# A nanobody against a bacterial DUF4307 domain

The nanobody covers a surface made mostly of β-strands, with adjoining loops, on a bacterial DUF4307 domain-containing protein. Hydrophobic and charged side chains lie close together there.

Target sequence: MHLNQRYGNARQLNWKVPAIIALALGLPWLIWSATHHSLPEIRYTLISFESDPTSTTPSIDITYEVKRRNPMVPITCTLVARDIDKNIVGEFADQIPATTTSVSTRKTRVLARSIPVNAAVIRCATT

Starting nanobody: QVQLVESGGGLVQAGGSLRLSCAASGITSKNFAMAWYRQDPGKQRALVARINIFGDINYDDSVKGRFTISRDNAKNTVHLQMNSLKPEDTAVYYCNADDLEDAEEYWGQGTQVTVSS

The predicted pose of the binder on its target:
Amino acid sequence: MHLNQRYGNARQLNWKVPAIIALALGLPWLIWSATHHSLPEIRYTLISFESDPTSTTPSIDITYEVKRRNPMVPITCTLVARDIDKNIVGEFADQIPATTTSVSTRKTRVLARSIPVNAAVIRCATT
Amino acid sequence: QVQLVESGGGLVQAGGSLRLSCAASGITSKNFAMAWYRQDPGKQRALVARINIFGDINYDDSVKGRFTISRDNAKNTVHLQMNSLKPEDTAVYYCNADDLEDAEEYWGQGTQVTVSS
């Protein structure tokens, strides 16, 4: 009539419970990490830039091409304009929506605070 | 090393107001833009408002006239004043900093905004 240290079967199963919990936490982290690191390839190529000498507002027009491995994922490309001394004088975030084609040609204007001589795409990334 | 900390989220009735704040630390660049994004349940993260390195502001069309972004450069803090809130504004709001010198992008942890009818 000793009654009640009935913990034996629970002890035999407890090792598997922590292991399952560790997998349940670790697998979502690994899946998240893999999708975060192995997924979208975004390639961009500067085509041209041109300033308008007749404009009263300092600005530079940039034309560039973006290729997305998954065009259904919207992205943001960050554009900068630089002066003769390579200081950043203008900046614009170009929001590129989802599309059906992998290649998008973008033409946009970057306003500047002083005379720009150069424009570039510094990064494109998913939002 | 760079950290963005959002605050000011919460539960509010439709038609109410909230003010979000984001404090940036560890950024040594002078050339970074700050923004607010939001993510609706089951959707991709979308731009709400962005203030660039020169103070130029861009809003999503759905929030123009209701939301105002502002920036305190001395404290590296950005604010989003959200007025006339609607239930469709319910989302997790993320602070974003875009460092144009390093070409690096930083995100905060997100703050929940819930607008009840």

Residues are numbered sequentially along each chain, not by an antibody scheme. All structures and binding outcomes here are computed predictions, and none has been measured.

The binder's CDR2 lies over target residues I88 to E91, A93 and R113. Its CDR3 reaches T78, V80, E91, I122 and R123, while its framework meets P74, Q95 and T127. Each trial edits the baseline, the best design so far.

## CDR3 and the strand surface

Trial 1 changes L to G at position 100 in CDR3 and comes out far behind in the prediction. The leucine rests against the target's V80, E91 and I122, whereas the glycine variant has no reliable pose. Removing the side chain probably uncovers a hydrophobic patch and loosens the loop.

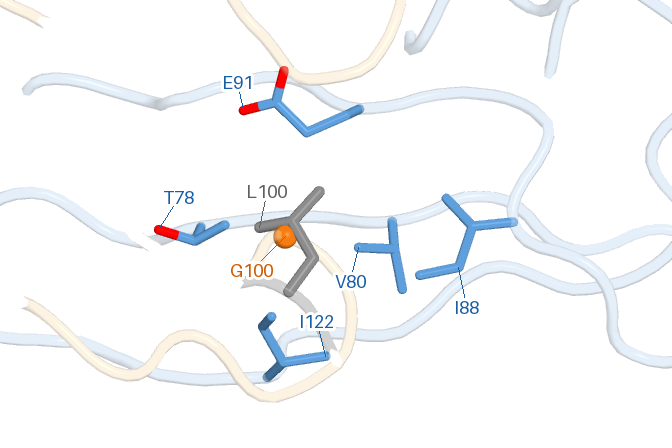
L to G at position 100, laid onto the earlier pose, with the old side chain gray, the new residue orange and target T78, V80, I88, E91 and I122 blue. Here and below, any dashes link polar atoms that lie close in one sampled model; only those that persist from model to model count as bonds in the text.

Trial 2, E to L at position 101, is predicted to weaken binding. This CDR3 glutamate only grazes the target's I88. Leucine might seem a natural partner for isoleucine, but the variant cannot be placed with confidence, and so marginal a contact does not explain the loss.

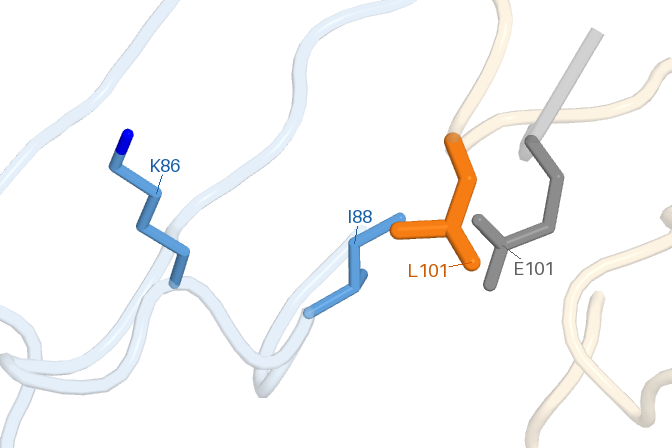
E to L at position 101, near target K86 and I88.

Trial 3, E to S at position 105 in CDR3, is expected to enhance affinity. The glutamate lies against the target's R123 without a salt bridge, while serine hydrogen-bonds to it. Binder N52 also gains a hydrogen bond to the backbone of target E91. A short hydroxyl side chain may fit here better than a long acid. S105 joins the baseline.

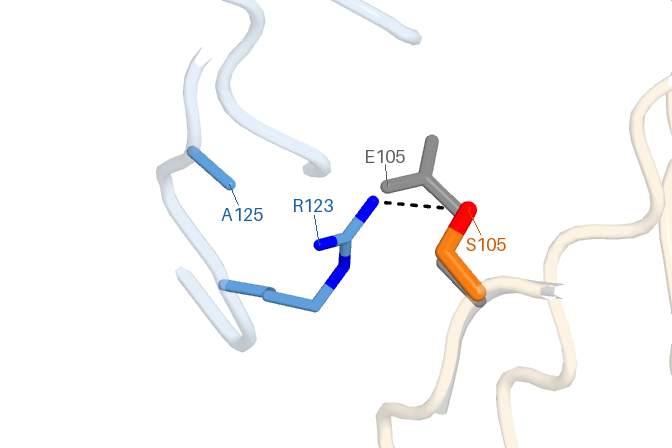
E to S at position 105, with target R123 and A125.

Trial 4 changes E to Q at position 101 and falls behind in the prediction. The glutamate has no lasting target contact in this baseline. Glutamine brushes the target's I88, and binder N52 loses its bond to the E91 backbone. Both replacements remove a negative charge, which may matter indirectly.

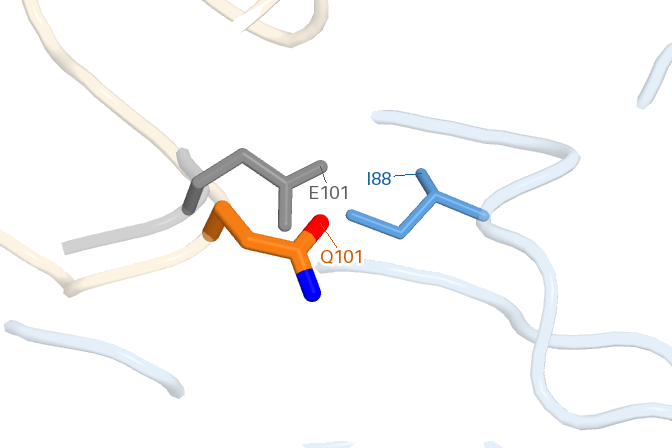
E to Q at position 101, beside target I88.

## CDR2 and the stretch from I88 to A93

Trial 5 combines F to Y at position 54, G to N at position 55 and E to V at position 101. It is predicted to weaken binding sharply. In CDR2, F54 covers the target's I88, V89, G90 and R113 and makes a backbone hydrogen bond with R113, which G55 just skims. E101 has no stable contact. The variant's pose is uncertain, and no single edit can be blamed.

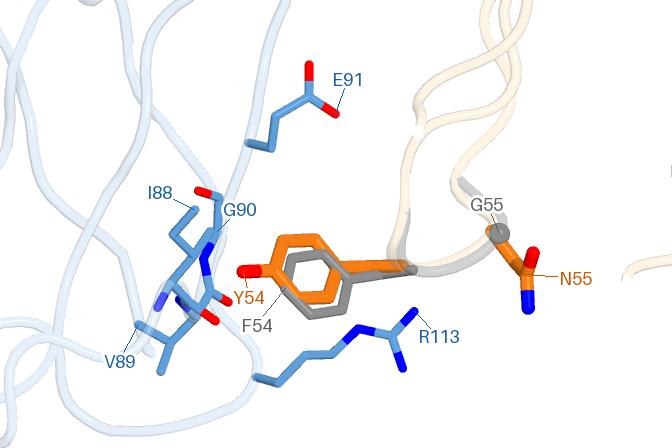
F to Y at position 54 and G to N at position 55, laid onto the earlier pose, with target I88 to E91 and R113.

Trial 6, R to I at position 50 in CDR2, is expected to reduce affinity greatly. The arginine forms a salt bridge with the target's E91 and leans on A93. With isoleucine, no dependable pose emerges, plausibly because E91 loses its charged partner.

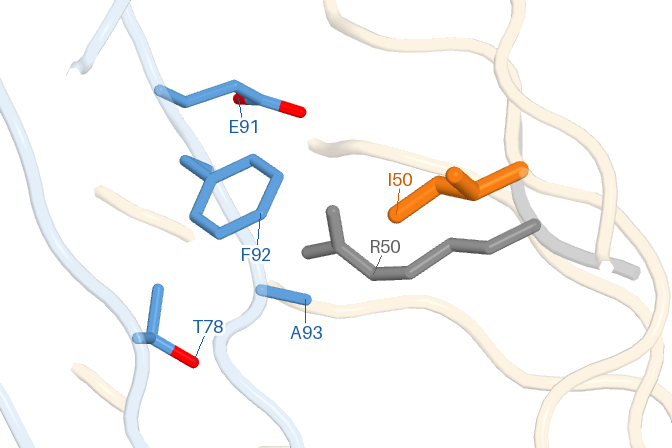
R to I at position 50, facing target T78, E91, F92 and A93.

Trial 7 makes three edits: I to F at position 53, F to W at position 54 and D to Y at position 102. Together they come out ahead in the prediction. Binder position 53 gives up its contact with target E91, and CDR3 position 102 makes no steady contact before or after. W54 covers the same target residues as phenylalanine, without the backbone bond to R113.

Elsewhere, binder N52 exchanges its bond to the E91 backbone for packing and hydrogen bonding with that side chain, and binder A103 settles against target I122. This trial alone cannot divide the credit. All three edits enter the baseline.

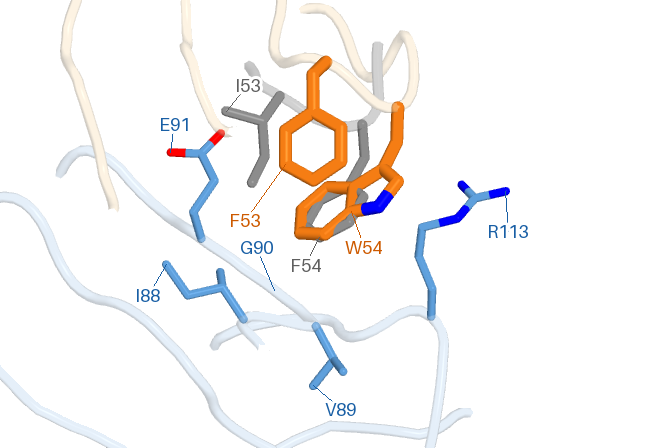
I to F at position 53 and F to W at position 54, with target I88 to E91 and R113.

Trial 8, W to F at position 54, is predicted to weaken binding. The backbone bond to target R113 returns, but binder N52 stops packing against E91 and binder A103 leaves I122. This single reversal suggests that the larger ring helps seat the binder and is worth more than that hydrogen bond.

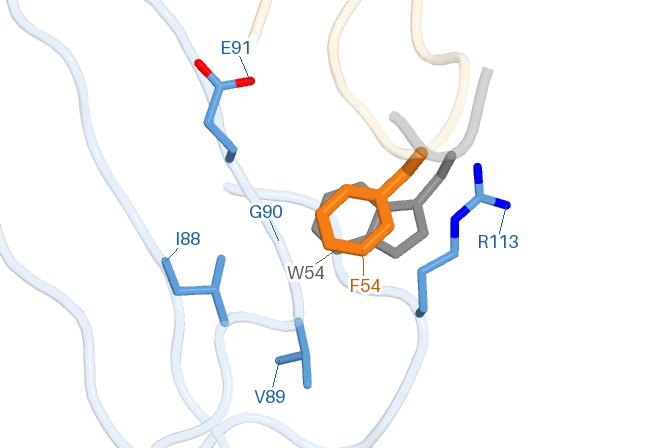
W to F at position 54, over target I88 to E91 and R113.

Trial 9 changes R to K at position 50, N to S at position 52 and L to Q at position 100, and lands far behind in the prediction. All three original side chains touch the target's E91, and the variant has no trustworthy pose. Lysine keeps the charge, but the combined changes in reach and polarity may disrupt the cluster around E91.

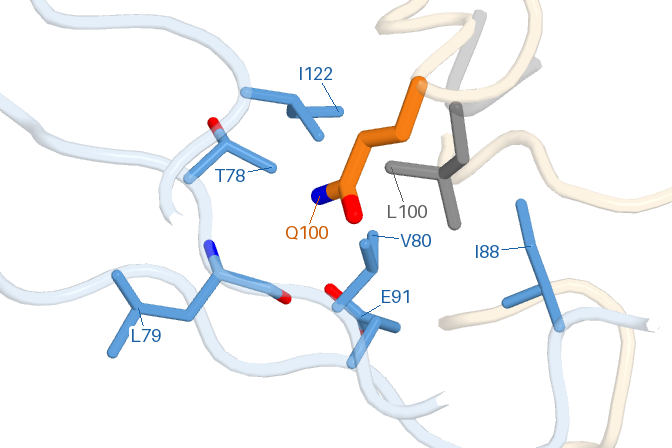
L to Q at position 100, laid onto the earlier pose, with target T78, V80, I88, E91 and I122.

## Both loops and the target's arginines

Trial 10 combines W to F at position 54, A to P at position 103 and S to D at position 105. Affinity is expected to drop steeply. In the baseline, these residues respectively cover the target's I88 to G90 and R113, touch I122, and hydrogen-bond to R123. The variant cannot be positioned reliably. Proline may distort CDR3, though its effect is not separated from the others.

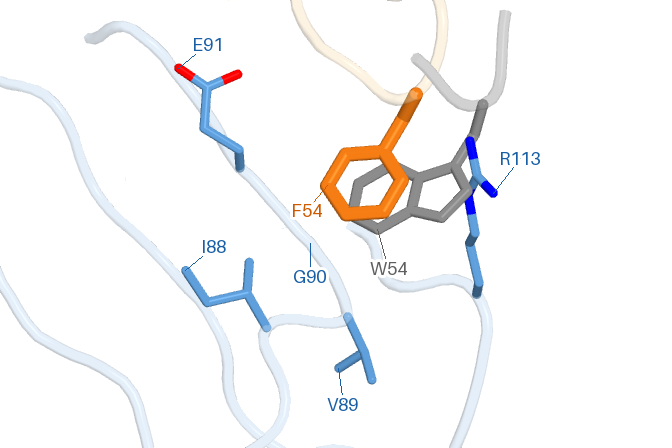
W to F at position 54, with target I88 to E91 and R113.

Trial 11, D to G at position 56 in CDR2, is predicted to strengthen binding. The aspartate only grazes target R113, and glycine makes no lasting contact. The gains lie elsewhere: binder F53 now meets R113, W54 extends to E91, and L100 reaches I88. Glycine's flexibility may let CDR2 settle closer. G56 is carried forward.

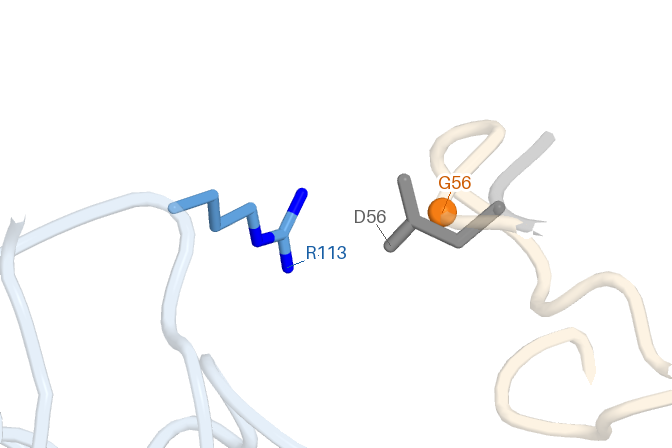
D to G at position 56, near target R113.

Trial 12 changes R to Q at position 50, L to F at position 100 and S to I at position 105. It trails far behind in the prediction, with an unresolved pose. The edits remove the charge paired with target E91, enlarge the side chain against V80, I88 and E91, and replace the serine now resting on R123. The lost salt bridge could be enough, but the effects are entangled.

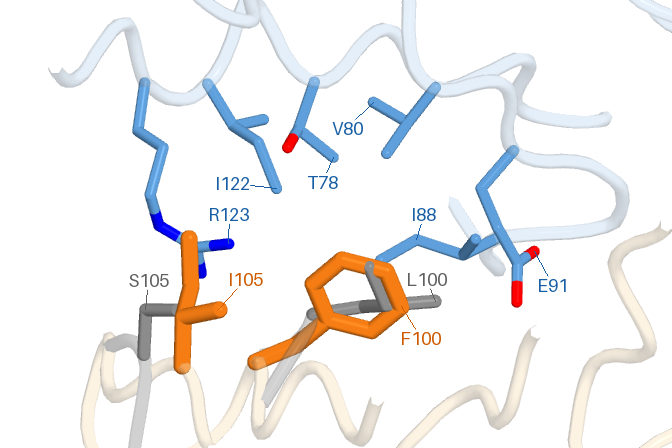
L to F at position 100 and S to I at position 105, with target V80, I88, E91, I122 and R123.

Trial 13 tests W to F at position 54 on the current baseline and is expected to reduce affinity. Phenylalanine keeps the target's V89, G90 and R113 but loses I88 and E91. Binder F53 shifts from R113 to I88. The smaller ring apparently cannot span the whole patch.

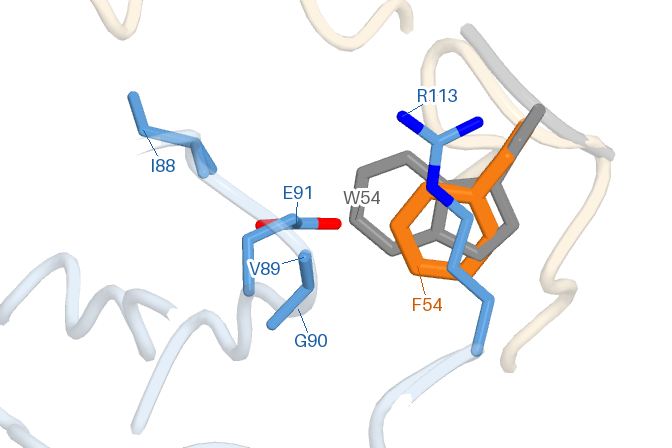
W to F at position 54, against target I88 to E91 and R113.

## Around the target's E91

Trial 14 combines R to W at position 50, F to L at position 53 and L to P at position 100. It is predicted to weaken binding severely. The original residues supply the salt bridge to target E91, a ring against R113, and packing on V80, I88 and E91. No credible pose remains, and either the lost charge or a constrained CDR3 could contribute.

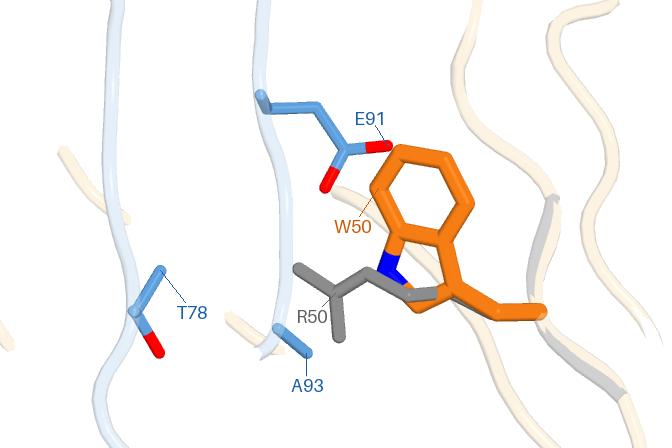
R to W at position 50, laid onto the earlier pose, with target T78, E91 and A93.

Trial 15 changes N to D at position 52, A to G at position 103 and S to G at position 105, and comes out far behind in the prediction. The baseline residues contact the target's E91, I122 and R123, respectively, while the variant's placement is uncertain. Aspartate may repel E91, and the glycines may leave CDR3 too mobile.

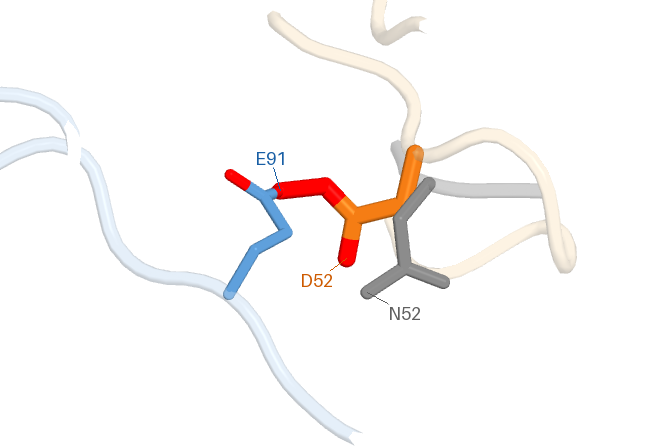
N to D at position 52, beside target E91.

Trial 16, N to W at position 52, is expected to reduce affinity markedly. Asparagine nestles against target E91 and hydrogen-bonds to it, whereas the tryptophan variant finds no convincing pose. The site probably needs a compact amide able to donate that bond.

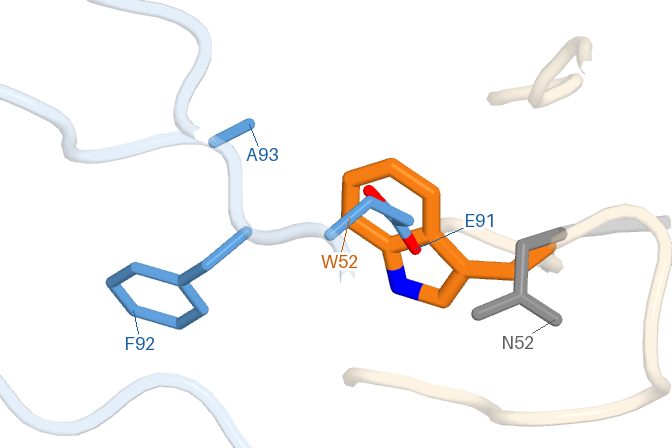
N to W at position 52, with target E91, F92 and A93.

## The whole interface

The best design comes from trial 11 and carries F53, W54, G56, Y102 and S105. It is far ahead of the start in the prediction, with a confidently modelled interface.

Final nanobody: QVQLVESGGGLVQAGGSLRLSCAASGITSKNFAMAWYRQDPGKQRALVARINFWGGINYDDSVKGRFTISRDNAKNTVHLQMNSLKPEDTAVYYCNADDLEYAESYWGQGTQVTVSS

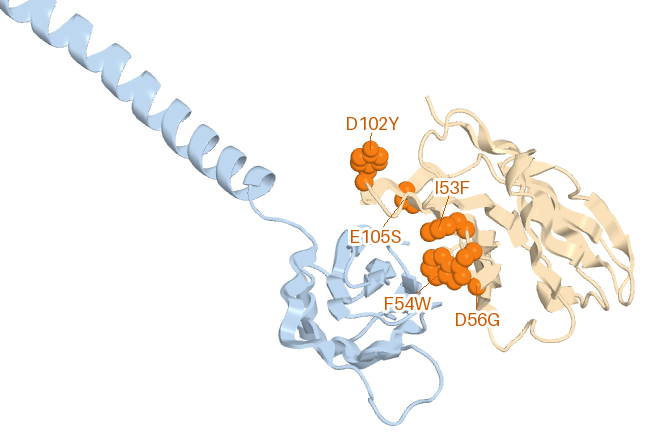
The final complex, with the target pale blue, the binder pale orange and side chains that differ from the start as orange spheres.

The predictions favor a binder organized around the target's E91, with R50 supplying a salt bridge and N52 a hydrogen bond. They favor tryptophan over phenylalanine at binder position 54, spanning target I88 to E91 and R113, and a medium aliphatic side chain, L100, against V80 and I88. Small residues suit position 56, where glycine may free the loop, and position 105, where serine meets R123.

Binder F53 on R113, A103 on I122 and the untested framework and CDR1 contacts complete the modelled interface, while the separate value of F53 and Y102 is unknown. The predictions argue against removing the charge at position 50, adding bulk at 52, stripping the side chain at 100, or replacing E101 with the neutral residues tried, even though it makes little contact with the target.